# A helical minibinder against a Hamadaea STAS domain

The starting design is an 88-residue minibinder that lays two helices against a STAS domain-containing protein from Hamadaea. All structures and binding outcomes described here are computed predictions, and none has been measured in an experiment.

Target sequence: MLTVEISGDAAVTRVALAGELDLDSKALLAQAVLEAPAKVVELDLAALTYCDSAGIGALVTAQREARDDGRALYLVNVGGMVQTILQVSGVLTELTRRA

Starting design: SEEEEEEYLQGFKDFILEVFYLLYNKKNELSEEEREELKKNLKRVVRKAGKYLPNPKFEKLREIIEKFLEGGIDYEELEKLIKEVFSQ

Computed backbone of the complex, before any changes:
């Protein structure tokens, strides 16, 4: 299960992810990013406990689509198992690059 | 959808083969902490894949992985056997 909490201000939207990002839950991420109002979106992964190939794809797609819309999207608070997964998948540096 | 599930299973196959390769053929590229974290996530990833695989295929997949982890087959055999599971 994934829970998503949106916060922030007019400059930066913070989208906090808690739980599991997988095939069943990735739509919640996509919807939250679509609804985020700011030109900068920070995906906060501090409470994310699981990520697989579907989750990685969802993160990459979210960043690419935000960029295509003229927005910046990057991950913050990446650690533990999720950091290791993103690192070995070769996407950690790009996903954490701040605009 | 059935297309999303097929894409997931293809990505899952590729992901687990890559992770097993790194864990067991490229051990110096990961810290001990990173290896243990990958192993824990890998167990969860395989378990969740059972939701999308018919029971006979999932049981076969688990048997292949267990045999590899116990040292009964090498990576080349693992890769061949896993690809066979997903070819049928």

On binder helix 1, Y8, F15 and L22 rest against the target's L23, I85 and V88, respectively. Helix 2 begins near the target's G80 and M81, crosses its Y50 and C51, and presents the binder's R44, K48 and K51 to an acidic target loop containing E20, D22 and D24. Each candidate makes one mutation in the running best, which is at first the starting design.

## The early turns of the two helices

The first candidate, Y8->G, removes the helix 1 side chain that lies against the target's L23. The predicted consequence for complex formation is a large loss. The variant cannot be placed on the target with confidence, so its contacts are unknown. Glycine probably costs both the packing of the ring and some helix stability.

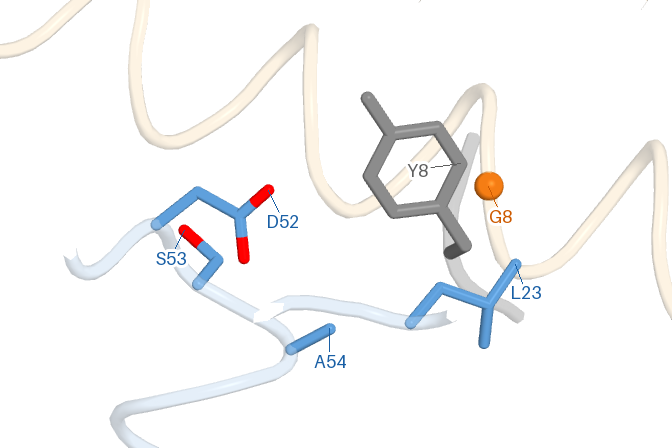
Y8->G near target L23, D52, S53 and A54, with the old side chain in gray, the new one in orange and target residues in blue. These views use one predicted model apiece and draw its polar contacts as dashes; only those that persist from model to model count as bonds in the text.

One turn earlier, E4->Q changes a glutamate that only grazes the target's L23 and K26. If this mutation were made, binding would probably be about the same, and it is not kept. Glutamine brushes the same residues, which suggests that the charge matters little in the starting design.

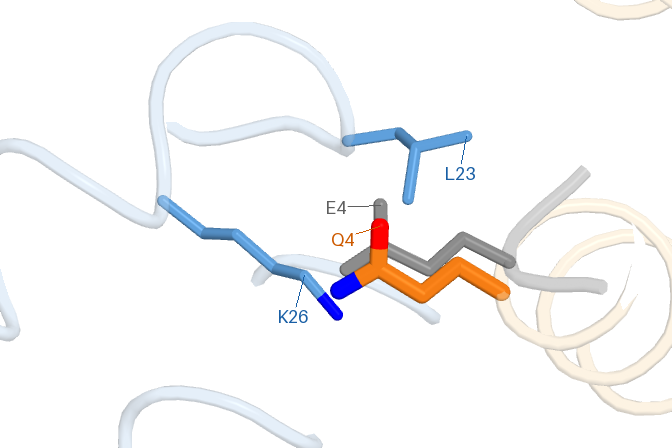
E4->Q beside target L23 and K26.

On helix 2, E37->W replaces a glutamate that rests on the target's G80 and M81. With this mutation, binding is predicted to be poorer. No reliable arrangement of the complex emerges. The bulky indole may be hard to accommodate here, but there are no contacts to confirm it.

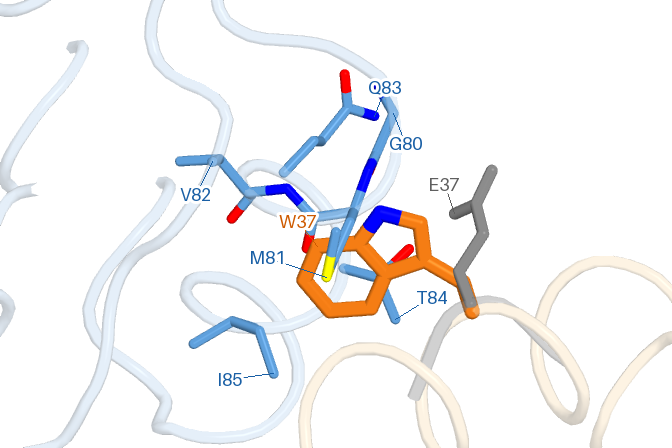
E37->W, laid onto the earlier design's pose, beside target residues G80 to I85.

## The surface facing the target's C51, S53 and V88

N41->Y alters a helix 2 asparagine that hydrogen bonds to the backbone of the target's C51 and touches its M81 and I85. This candidate is modelled as a large improvement and becomes the running best.

Tyrosine preserves those interactions and adds packing against the target's Y50 and C51. Nearby, binder F15 gains contact with target S53 and I56, while binder L38 shifts from target T84 and I85 to M81. The likely advantage is that a broad ring covers a largely nonpolar patch without sacrificing the hydrogen bond.

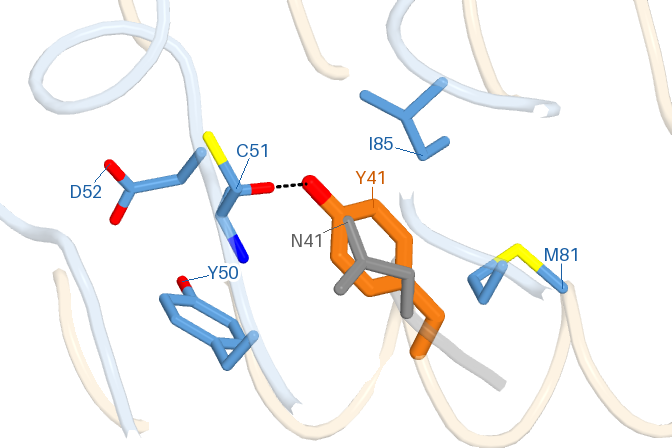
N41->Y among target Y50, C51, M81 and I85.

With Y41 carried forward, F12->I changes a helix 1 phenylalanine that only skims the target's S53. The predicted outcome is a large loss of affinity. Isoleucine skims S53 too, so the contacts do not explain the result. The ring may instead support the binder's own fold.

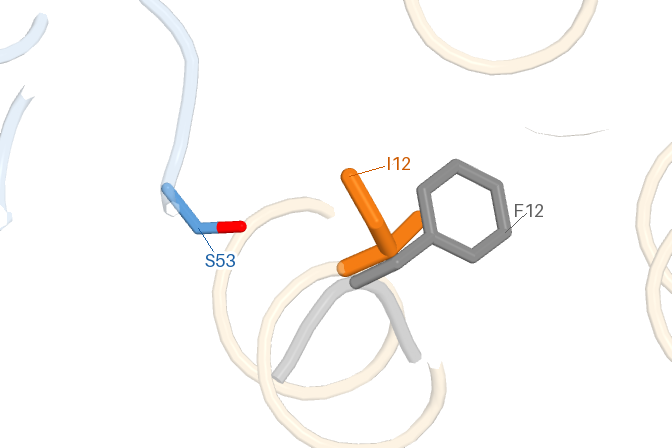
F12->I beside target S53.

Further along helix 1, L22->I reshapes the side chain that meets the target's V88. The computed effect on complex formation is negligible, and leucine stays. Isoleucine also reaches V88, so a nonpolar residue of equal size appears to serve equally well.

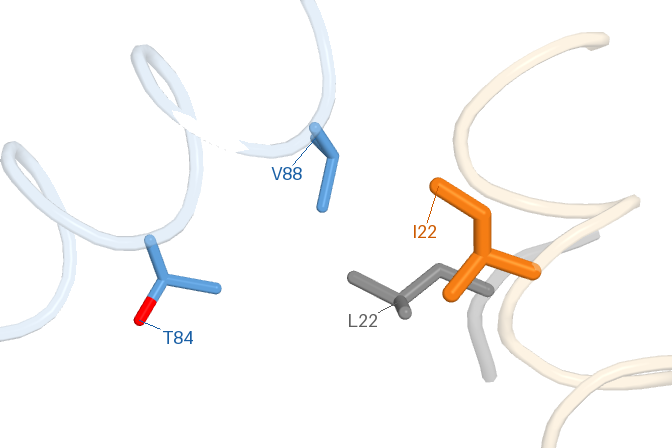
L22->I near target T84 and V88.

Y41->E replaces the tyrosine that covers the target's Y50, C51, M81 and I85 and bonds to the C51 backbone. Were this mutation made, binding would be expected to suffer badly. Glutamate retains only Y50 and M81, the hydrogen bond disappears, and binder F15 loses contact with target D52. A carboxylate is probably costly to bury against this mostly nonpolar surface.

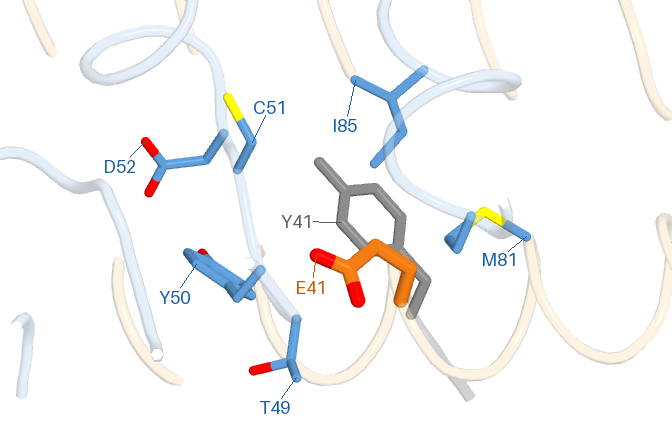
Y41->E among target Y50, C51, D52, M81 and I85.

L22->V shortens the leucine lying against the target's V88. If it is made, predicted binding is poorer. Valine still touches V88, but binder E4 loses a contact with target L23 and a salt bridge to K26, and binder F15 parts from target D52. Being smaller than leucine or isoleucine, valine may let helix 1 settle differently along its length.

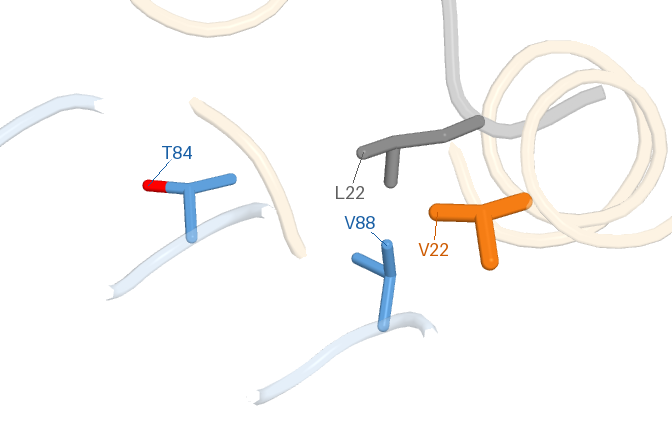
L22->V near target T84 and V88.

F12->V puts a small branched residue in place of the ring that brushes the target's S53. The prediction is a large regression from the running best. Valine makes no lasting target contact. Binder E4 also lets go of target L23 and K26, and binder Y8 of target A54, which suggests that F12 helps position this end of the helix.

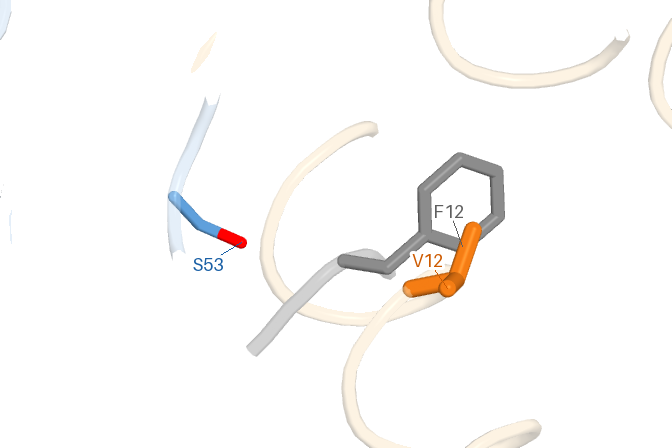
F12->V beside target S53.

F12->L exchanges the same ring, with its light touch on target S53, for leucine. Predicted affinity falls steeply. The faint contact persists, so the interface again offers no explanation. Because leucine forms helices readily, the shared shortcoming of these replacements is more likely the missing aromatic ring than a poor fit to a helix.

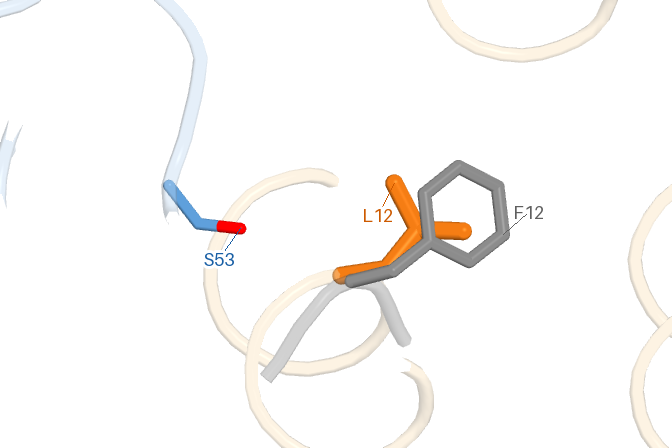
F12->L beside target S53.

## The side chains over the target's L23 and I85

Y8->H changes the tyrosine that, in the running best, lies on the target's L23 and A54. For complex formation, the computed result is a large loss. Histidine keeps L23 but not A54. Binder E4 loses target L23 and K26, and binder Y52 loses its hydrogen bond to target D24. A smaller, more polar ring seems to seat the binder less well against this loop.

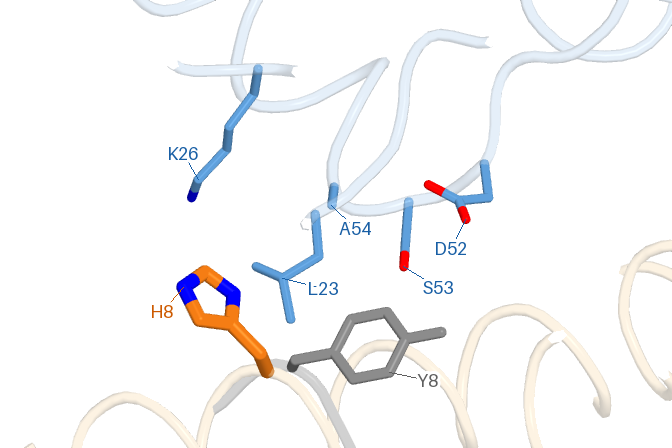
Y8->H near target L23, K26, S53 and A54.

F15->M replaces a helix 1 ring that contacts the target's D52, S53, I56 and I85. If it were made, modelled binding would be compromised. Methionine holds D52 and S53 but gives up I56 and I85, and binder L22 separates from target V88. The flexible chain may fail to pack firmly on the nonpolar side of this site.

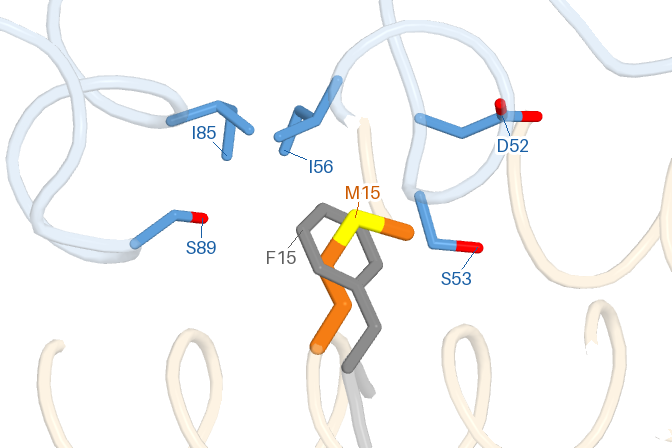
F15->M among target D52, S53, I56 and I85.

Y41->L removes the ring that spans the target's Y50, C51, M81 and I85 and hydrogen bonds to the C51 backbone. With leucine here, binding is expected to be far poorer. Leucine reaches Y50, M81 and I85 but neither touches nor bonds to C51, and the salt bridge from binder E4 to target K26 is lost. Asparagine offers the hydrogen bond and leucine the nonpolar surface; tyrosine probably does best because it offers both.

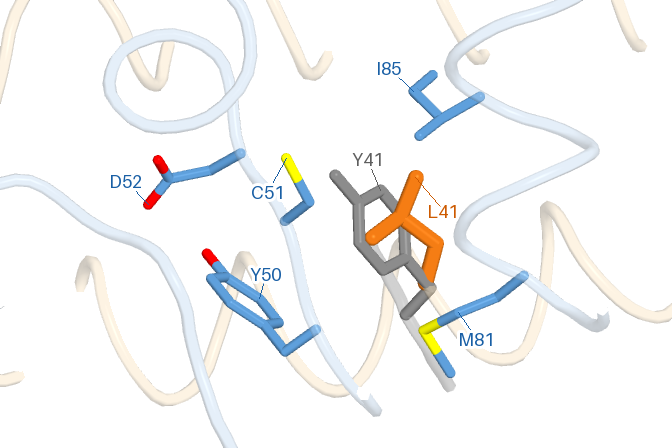
Y41->L among target Y50, C51, M81 and I85.

F15->L returns to the phenylalanine that meets the target's D52, S53, I56 and I85. This candidate is a predicted improvement and becomes the running best, which now carries Y41 and L15.

Leucine keeps D52 and I85, and binder Y8 and F12 both gain backbone hydrogen bonds with target S53. Binder L22 loses target V88, as it does with methionine at position 15, so that loss cannot distinguish the two outcomes. A plausible reading is that compact leucine lets helix 1 approach S53 while holding the I85 contact that methionine drops.

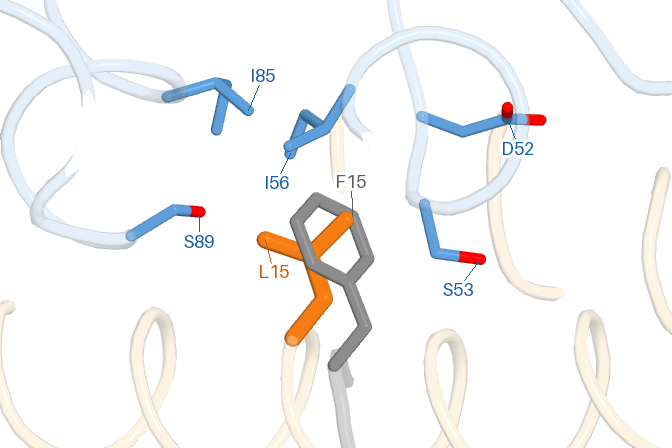
F15->L among target D52, S53, I56 and I85.

## Along the face of helix 1

Y8->H is tried on this new background, where the tyrosine rests on the target's L23 and A54 and has a backbone hydrogen bond with S53. The predicted outcome is a large drop in affinity. Histidine retains both packing partners, and binder L22 regains target V88, but the hydrogen bonds from binder F12 to target S53 and from binder Y52 to target D24 are lost. The D24 bond breaks on both backgrounds, suggesting that Y8 helps hold Y52 in place.

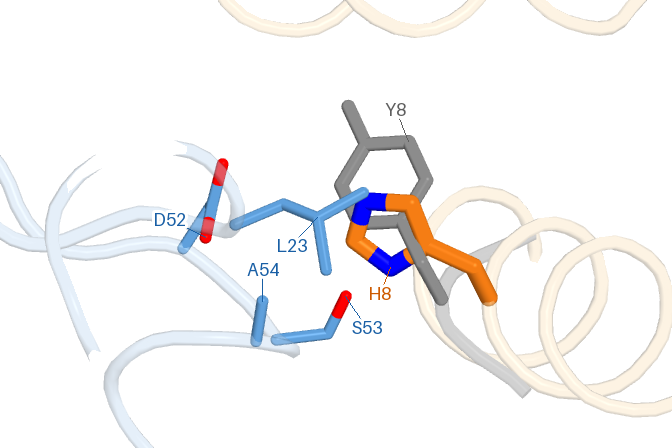
Y8->H near target L23, D52, S53 and A54.

E18->K reverses the charge of a helix 1 residue that leans on the target's V88. The modelled consequence for complex formation is a gain, and K18 joins the running best. Lysine touches the same V88 and forms no new salt bridge, so the contacts leave the gain unexplained. A positive charge may suit the acidic target at longer range, or ease repulsion within the glutamate-rich binder.

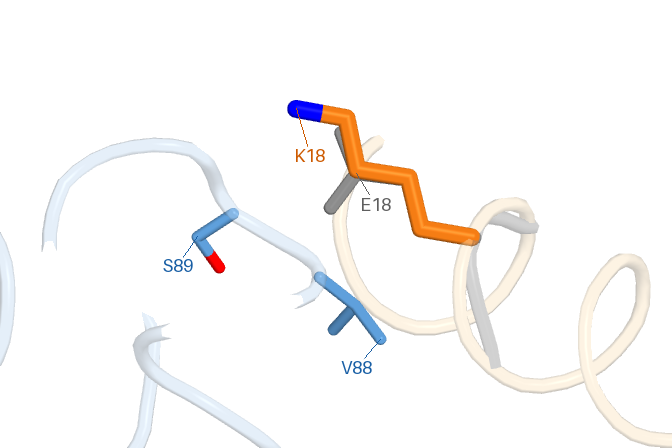
E18->K near target V88 and S89.

F12->I is revisited now that the phenylalanine has a backbone hydrogen bond with the target's S53. If this mutation were made, binding would be expected to weaken, so F12 stays. Isoleucine only grazes S53, without the bond. Since both residues have the same backbone atoms, the ring probably acts indirectly, by setting the position of the helix.

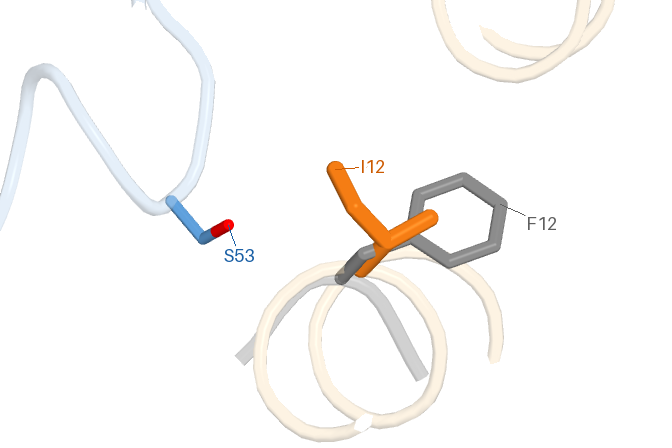
F12->I beside target S53.

## The whole interface

The overall best design combines N41->Y, F15->L and E18->K. It is predicted to bind far better than the starting design, and its interface is modelled with confidence.

Final design: SEEEEEEYLQGFKDLILKVFYLLYNKKNELSEEEREELKKYLKRVVRKAGKYLPNPKFEKLREIIEKFLEGGIDYEELEKLIKEVFSQ

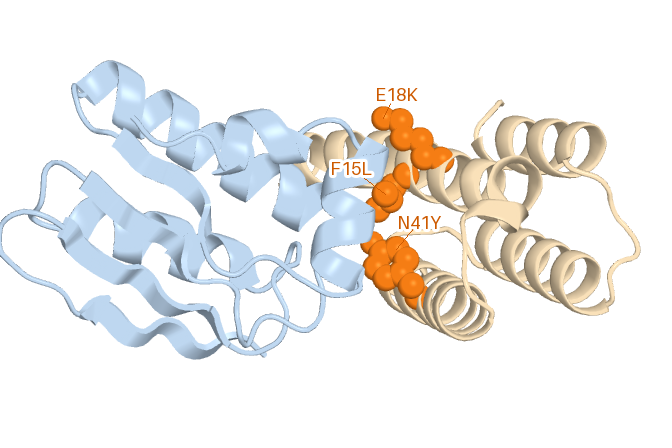
The final complex, with the target in pale blue, the binder in pale orange and the changed side chains L15, K18 and Y41 as orange spheres.

On helix 2, the predictions favor tyrosine at binder position 41, where it covers the target's Y50, M81 and I85 and hydrogen bonds to the C51 backbone. Asparagine, glutamate and leucine all fall well short. Around it, binder L38 and V45 rest on target M81 and Y50, binder R44, K48 and K51 pair with the acidic loop of E20, D22 and D24, and binder Y52 engages target L23 and D24. These supporting positions are never mutated, so their importance is inferred from contacts alone.

On helix 1, the predictions favor tyrosine at 8 over the target's L23 and A54, phenylalanine at 12 beside its S53, compact leucine at 15 against its D52 and I85, and lysine rather than glutamate at 18 by its V88. Where tried, glutamine at binder position 4 and isoleucine at 22 make little difference. The predictions argue against glycine or histidine at 8, methionine at 15, valine at 22 and tryptophan at 37. They also argue against trading the ring at 12 for a branched aliphatic side chain, however little of the target that ring appears to touch.